# Nanobody design against the phosphocarrier protein HPr

The target was the phosphocarrier protein HPr from Eubacteriales.

Target sequence: MKEFTYQIREQNGIHARPAAQLVKEAQKFSSDLTVEKDGRSANLKKLFALMALNVRCGDKVVLSVSGPDEQNAMQSLKTFFQEYL

Starting nanobody, numbered sequentially along the chain: EVQLQASGGGFVQPGGSLRLSCAASGATISNYHTGWFRQAPGKEREFVSAIVTSGREIHYYADSVKGRFTISRDNSKNTVYLQMNSLRAEDTATYYCAWEDLRNPRSEYTYWGQGTQVTVSS

Co-folded model of the target and the binder:
């Protein structure tokens, strides 16, 4: 299992377009990928659950990855968050 | 068991309108996030619209459909709708409704309807 904490810089947070892109990226991996905000968590492969977290600019989130391709999955998530969020 | 029945598709000319319906059995709509995806031949399935609860109802739309499509639901009929106006050829796709249990976001399946075909052509 790998974890990564990130503070959202995107002014609109994880809004519909980056949420859909993030879920599509997460679905490429066999690992379990989750995001947590303020004690609530969501499966990163589920678009509606991710949107329901209502992640906004300035929020701190914890990404958790566990599975057979967890190294590649965490690298992909870090790149996505750092590039677009 | 949750079963979703999508309907309302058909043939329409550009500029026309259609209303899609997705009714459920085995589930109560107020316990679910609900929405629509579409898939054109040779393309990946894409998000269209959703009603999501985060303290209150939030309506989401893909950029390509904003201002033309409206999502709504009727809890008494256990049904989610997609009103599609000003239809274009690029809206041609099979439209799928999707429901996710909002009470268990980490482990629940997305439930899918069988799809309804929308064809926009002269």
């Amino acid at each position: 299992m790998k974890e990564f904490t990130y503070q959202i810089r995107e002014q609109n947070g994880i809004h519909a377009r980056p949420a859909a892109q993030l879920v599509k990226e997460a679905q490429k991996f066999s690992s379990d990928l989750t995001v947590e905000k303020d004690g609530r968590s969501a499966n990163l492969k589920k678009l509606f659950a991710l949107m329901a977290l209502n992640v906004r600019c300035g929020d701190k989130v914890v990404l958790s990855v566990s599975g057979p391709d967890e190294q590649n999955a965490m690298q992909s998530l870090k790149t996505f968050f750092q590039e677009y969020l | 068991e949750v079963q979703l029945q999508a309907s309302g598709g058909g043939f329409v000319q550009p500029g026309g309108s259609l209303r899609l319906s997705c009714a459920a059995s085995g589930a109560t709509i107020s316990n679910y996030h609900t929405g629509w995806f579409r898939q054109a031949p040779g393309k990946e399935r894409e998000f269209v619209s959703a009603i999501v609860t985060s303290g209150r109802e939030i309506h989401y739309y893909a950029d390509s459909v904003k201002g033309r499509f409206t999502i709504s639901r009727d809890n008494s009929k256990n049904t989610v709708y997609l009103q599609m106006n000003s239809l274009r050829a690029e809206d041609t796709a099979t439209y799928y409704c999707a429901w996710e249990d909002l009470r268990n976001p980490r482990s629940e399946y997305t439930y899918w309807g069988q799809g309804t075909q929308v064809t926009v052509s002269s």

Structures and outcomes alike were computed rather than measured, with each effect judged by comparing predicted interfaces.

## The loops around target Lys46 and Phe48

Introduced into the starting design, T53Y, E100I, E108Y and T110Y produced a loss in predicted binding. The binder's Glu100, Glu108 and Thr110 had all touched target Lys46, and Glu100 had also hydrogen-bonded to the backbone of target Ala49. Larger or less polar side chains may have disrupted this network, but the mutant could not be placed reliably.

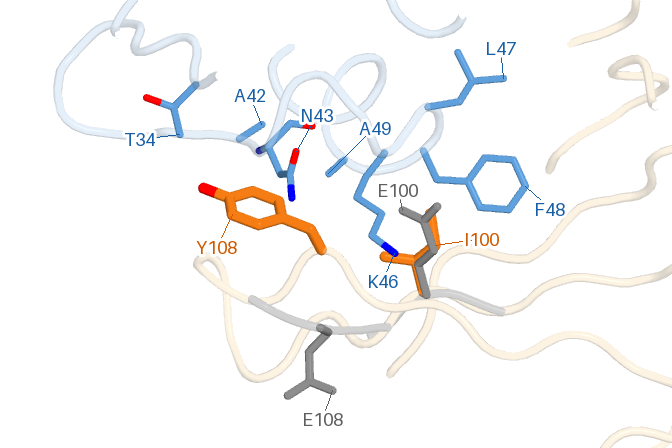
E100I and E108Y are overlaid on the earlier pose near target Lys46 and Phe48, with old side chains gray, new ones orange and target residues blue. Throughout, dashed lines are the polar contacts of just the one model drawn; the text goes by what most predictions agree on, which may be fewer bonds.

The combination G35E, V52H, S54F and E100Q appeared to compromise modelled binding severely. Binder Gly35 had grazed target Phe48, while Val52 had packed against target Phe48, Met51 and Ala52. No dependable pose emerged, though added charge and bulk plausibly crowded this hydrophobic patch.

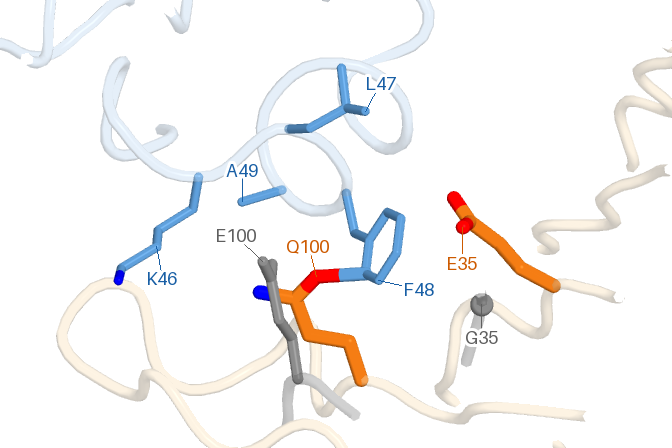
E100Q and G35E are shown with target Lys46, Leu47, Phe48 and Ala49.

When the binder was modified with G35D, E100S and R106K, its predicted affinity fell sharply. Arg106 in CDR3 had hydrogen-bonded to target Ser41 and, through its backbone, to target Asn43. This mutant also put a carboxylate at position 35, but its uncertain placement left the cause open.

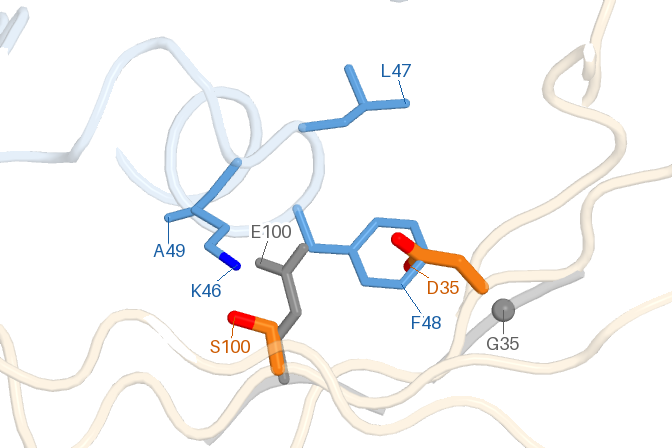
E100S and G35D are overlaid on the earlier pose beside target Lys46 to Ala49.

## CDR2 and CDR3 at the rim

For I58L in CDR2, the affinity prediction came back higher. Ile58 had made no steady contact, whereas leucine packed against target Asn54, perhaps because branching farther from the backbone improved its reach. Two like-charge pairs also appeared, binder Arg56 near target Arg56 and binder Glu108 near target Asp32. The mutant became the current lead despite them.

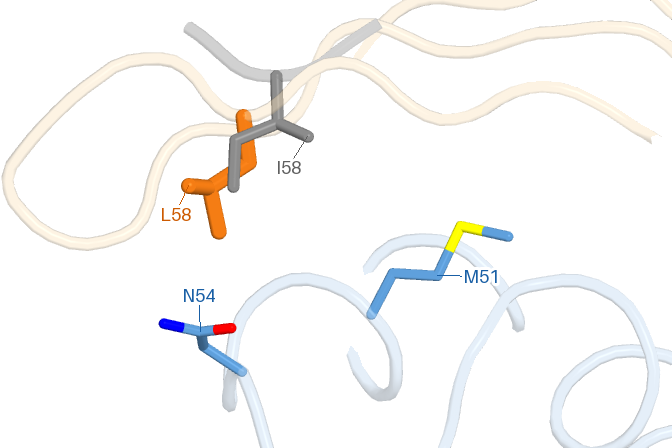
I58L is shown with target Met51 and Asn54.

Added to the current lead, E108P in CDR3 produced a loss in predicted binding. It removed the charge near target Asp32 and made a backbone hydrogen bond to target Lys46, so the contacts did not explain the loss. Proline may have constrained the loop unfavorably.

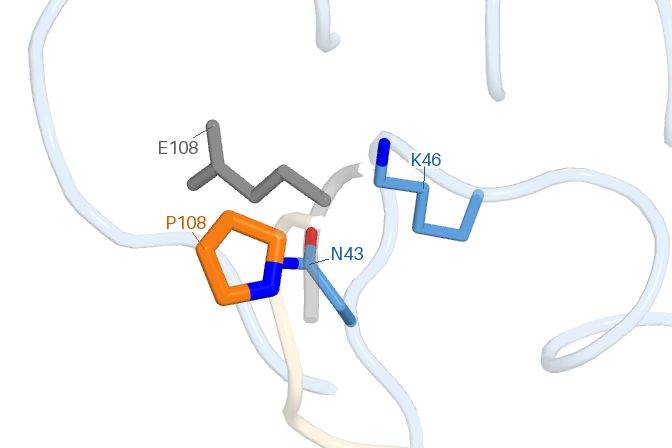
E108P is shown with target Asn43 and Lys46.

Together, G35R, T53Y and S54I appeared to weaken modelled binding greatly. In the current lead, binder Ser54 hydrogen-bonded to target Arg40 and the backbone of target Ala52, which an isoleucine side chain cannot do. Arginine also added considerable bulk at position 35. Without a credible pose, these effects could not be separated.

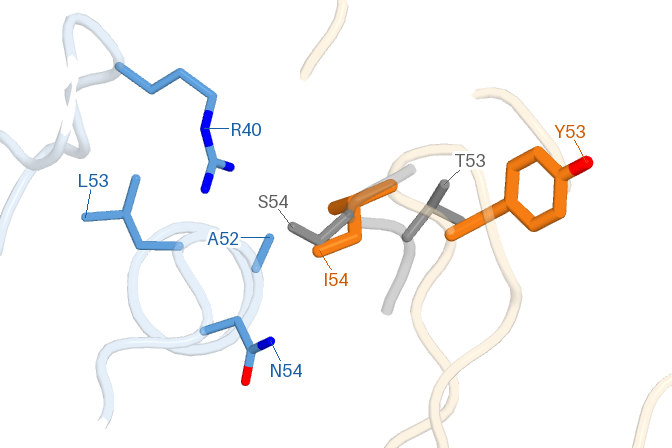
S54I and T53Y are overlaid on the earlier pose near target Arg40, Ala52 and Asn54.

With S54D, L58T, E100D and E108S, the binder's predicted affinity fell steeply. The substitutions shortened the side chains touching target Asn54 and Lys46 and put a charge beside target Ala52. The new contacts were unknown because the complex could not be modelled with confidence.

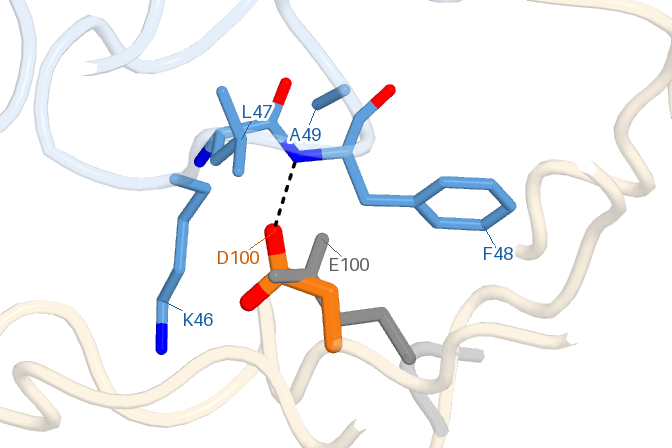
E100D is shown with target Lys46, Leu47, Phe48 and Ala49.

The prediction for S54A with E108S came back higher, and this mutant became the current lead. Binder Ala54 kept the packing on target Ala52 but gave up both hydrogen bonds. Ser108 only brushed target Lys46 and carried no charge to repel target Asp32, a possible source of the gain. Elsewhere, binder Arg106 gained packing on target Ser41, and binder Val52 lost touch with target Ala52.

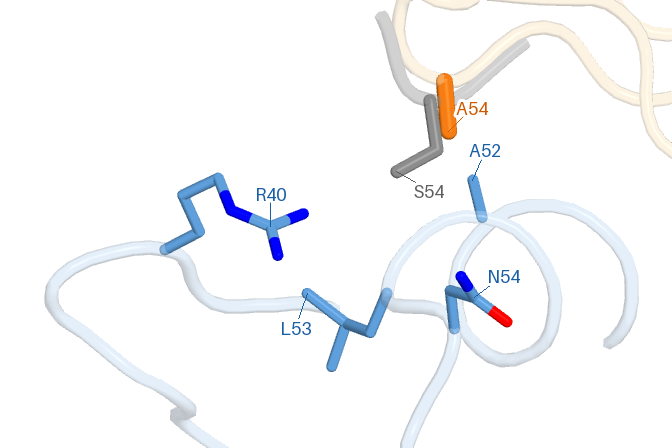
S54A is shown with target Arg40, Ala52, Leu53 and Asn54.

Introducing R56M and L58F into CDR2 produced a loss in predicted binding. Methionine removed the like-charge pairing with target Arg56, but neither new residue made a steady contact. Losing leucine's packing on target Asn54 probably outweighed any electrostatic relief.

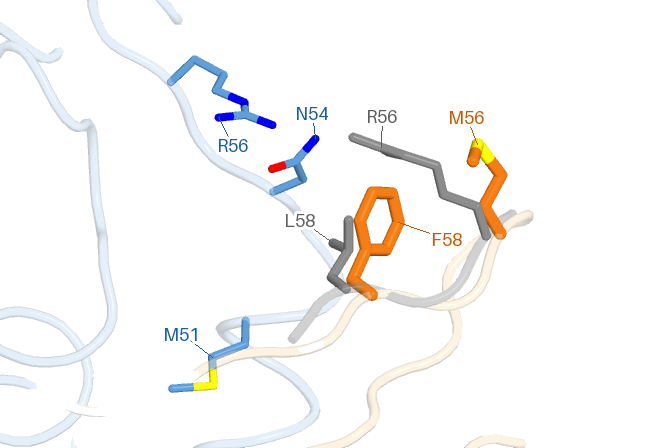
L58F and R56M are shown with target Met51, Asn54 and Arg56.

## The pocket for target Phe48 and its edges

The pair G35N and V52A appeared to compromise modelled binding severely, and no reliable pose was found. Both binder positions had bordered target Phe48. Asparagine may have intruded where glycine left room, while alanine offered less surface to target Phe48 and Met51 than valine had.

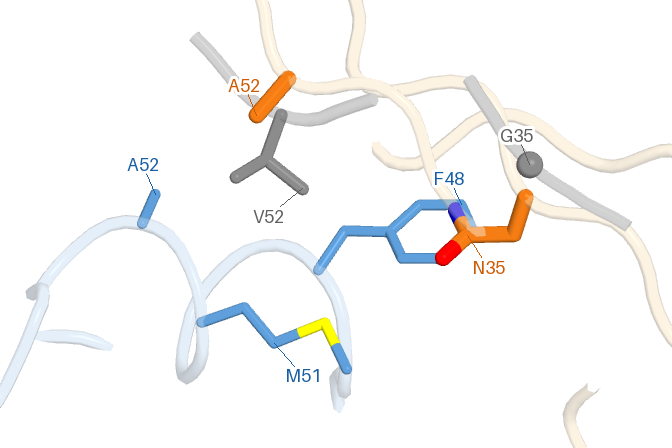
V52A and G35N are overlaid on the earlier pose beside target Phe48, Met51 and Ala52.

When E100D alone was made in CDR3, predicted affinity fell. Aspartate formed a salt bridge with target Lys46 and still touched target Phe48, but lost glutamate's packing on that lysine and its hydrogen bond to the target Ala49 backbone. Binder Arg106 also lost its packing on target Ser41, while Val52 regained target Ala52. The salt bridge apparently did not repay the losses in this background.

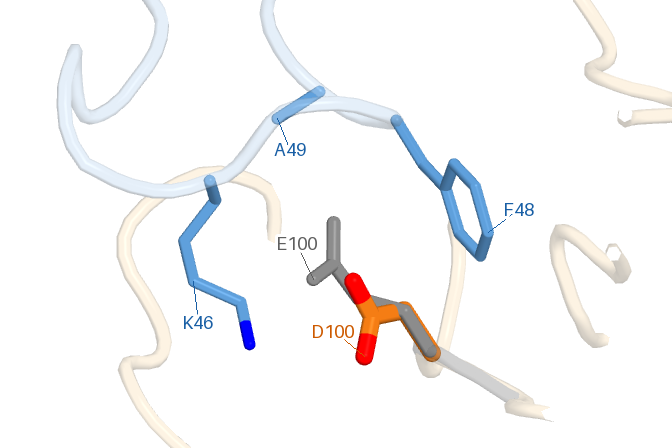
E100D is shown with target Lys46, Phe48 and Ala49.

For A54S, L58I, L102N and S108E, the affinity prediction came back far lower. This mutant amounted to the starting design plus L102N, at a position with no steady contact before or after. Binder Ser54 recovered its hydrogen bonds and Glu108 its backbone bond to target Lys46, but the packing on target Asn54 and Ser41 disappeared. Undoing the earlier gains probably contributed, although an indirect effect of Asn102 remained possible.

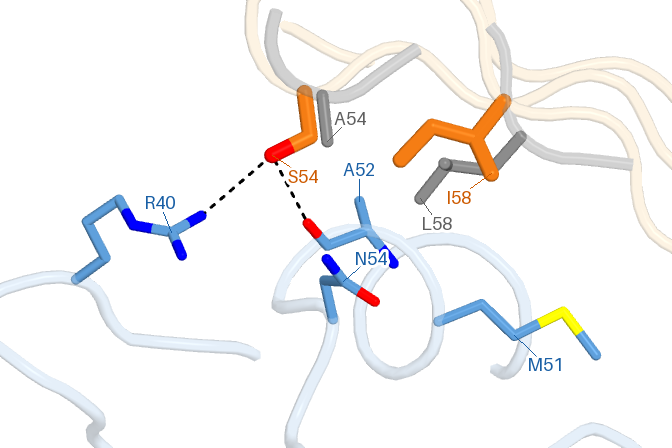
A54S and L58I are shown with target Arg40, Met51, Ala52 and Asn54.

Placed in the current lead, V52Y, R56K and E100D produced a large loss in predicted binding. E100D had been unfavorable alone, and tyrosine may have been too large for valine's place against target Phe48 and Met51. The pose was too uncertain to confirm this.

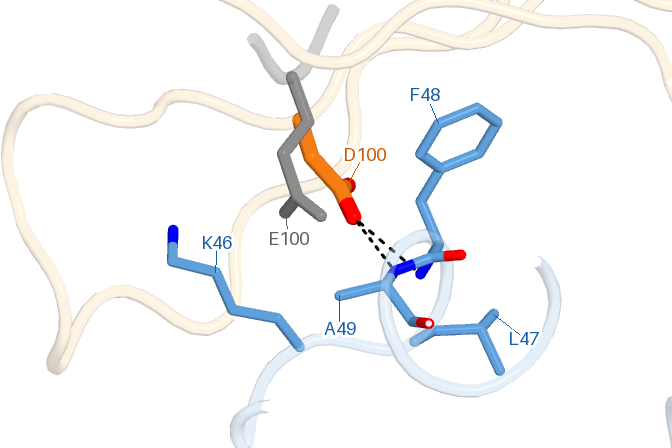
E100D is shown beside target Lys46 to Ala49.

S108Q appeared to reduce modelled binding. Where binder Ser108 had grazed target Lys46, glutamine made a backbone hydrogen bond to it. New contacts also formed with target Ala16, Phe48 and Ala52, so the contacts did not account for the decline. As with proline, that backbone bond was no guarantee of improvement.

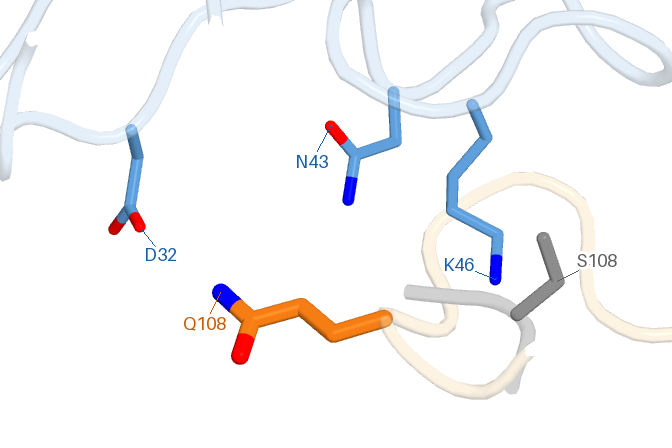
S108Q is shown near target Asp32, Asn43 and Lys46, with the old binder laid onto the new pose.

Once the binder carried H33N, T34Q and V52D, its predicted affinity dropped sharply, and it adopted a different pose. In CDR1, Asn33 still packed on target Phe48 and Gln34 still grazed it. Binder Asp52, however, lost valine's packing on target Phe48 and Met51 and only skimmed target Ala49, suggesting that a charge suited this patch poorly.

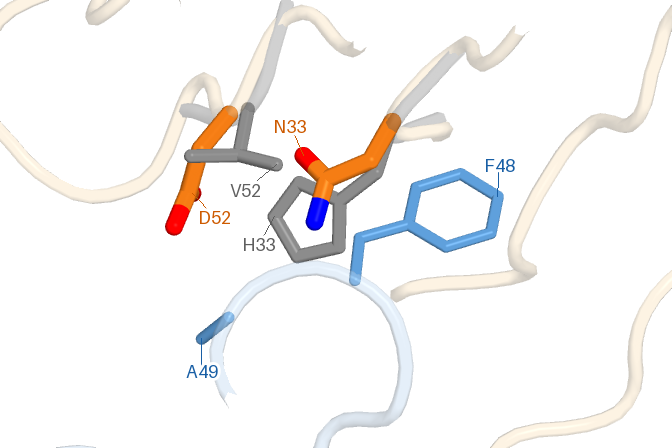
V52D and H33N are shown near target Phe48 and Ala49, with the old binder laid onto the new pose.

## CDR3 along target Ser41 to Lys46

The prediction for A54S, E100D and R106L came back higher, making this mutant the current lead. Binder Leu106 lost arginine's hydrogen bond to target Ser41 but packed on both Ser41 and Ala42, keeping the backbone bond to target Asn43. Binder Ser54 again bonded to the target Ala52 backbone, Val52 regained its packing there, and Asp100 formed a salt bridge with target Lys46. Since E100D alone had scored worse, the gain presumably depended on one or both of its partners.

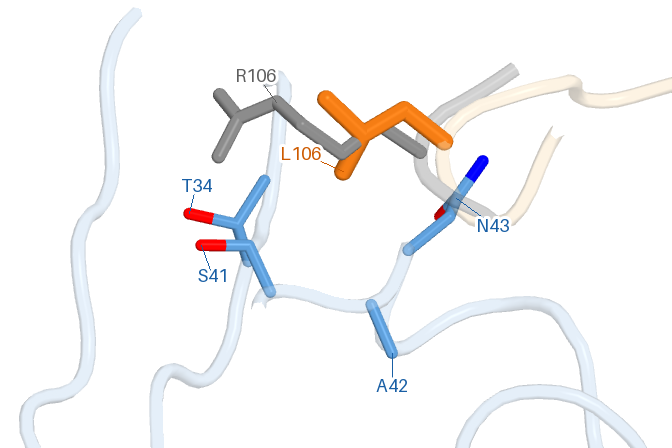
R106L is shown with target Thr34, Ser41, Ala42 and Asn43.

Introduced together, N31D, R56G, N104Y and T110I produced a gain in predicted binding and were carried forward. Binder positions 31 and 56 made no steady contact before or after. The new contacts converged on target Lys46: binder Tyr104 gained a backbone hydrogen bond, Ile110 replaced threonine's hydrogen bond with packing, Asp100 added packing, and Ser107 added hydrogen bonds. Enclosing both the lysine's hydrocarbon stem and its polar groups may explain the gain, though no substitution was isolated.

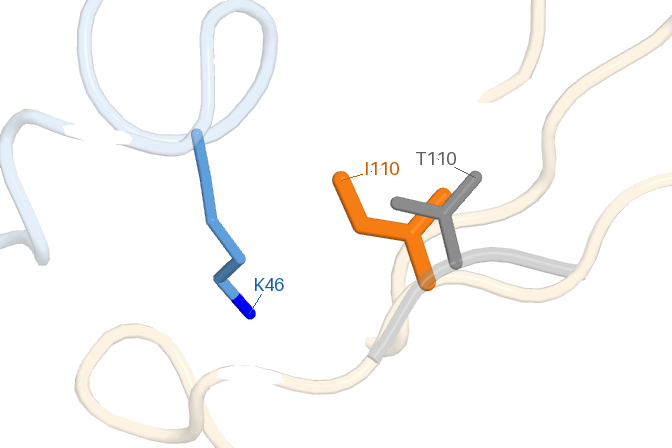
T110I is shown with target Lys46.

## What the predictions favor against HPr

That last mutant was the best design, with a confidently modelled interface and predicted binding far better than the start. It carried N31D, R56G, I58L, E100D, N104Y, R106L, E108S and T110I.

Final sequence: EVQLQASGGGFVQPGGSLRLSCAASGATISDYHTGWFRQAPGKEREFVSAIVTSGGELHYYADSVKGRFTISRDNSKNTVYLQMNSLRAEDTATYYCAWDDLRYPLSSYIYWGQGTQVTVSS

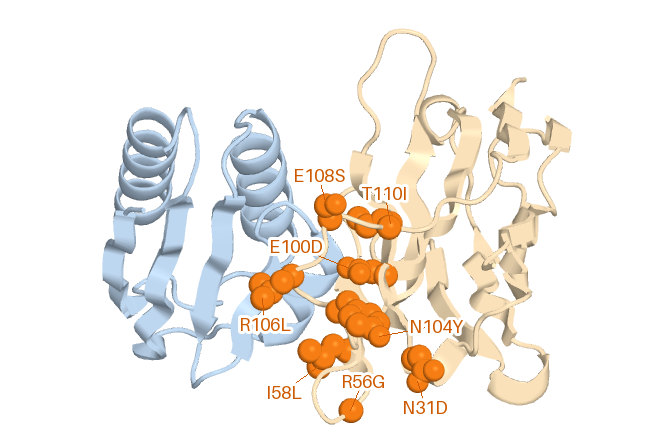
The final complex is shown with the target pale blue, the binder pale orange and the side chains that differ from the start as orange spheres.

The predictions favored a largely hydrophobic cradle for target Leu47, Phe48 and Met51, built from binder His33, Phe37, Phe47, Ala50, Val52, Tyr60 and Ala98. Every mutant that changed Gly35 or Val52 fared far worse, although always with other substitutions present, so glycine and valine remained the safer choices.

Around target Lys46, they favored an acid at binder position 100, hydrogen bonds from Ser107 and the CDR3 backbone, and nonpolar packing from Ile110. Aspartate at 100 was favored only in combination. Leucine suited binder position 58 against target Asn54 and, alongside other changes, position 106 against target Ser41 and Ala42. Small residues suited binder position 54, either serine or alanine, and position 108, where serine outperformed glutamine. In the final model, framework Glu44 and Asp63 added salt bridges to target Lys24 and Arg17, respectively.

The predictions argued against bulk or charge in the pocket for target Phe48, isoleucine or phenylalanine at binder position 58, and proline at 108. They also cautioned against keeping a substitution merely because it added a hydrogen bond or salt bridge.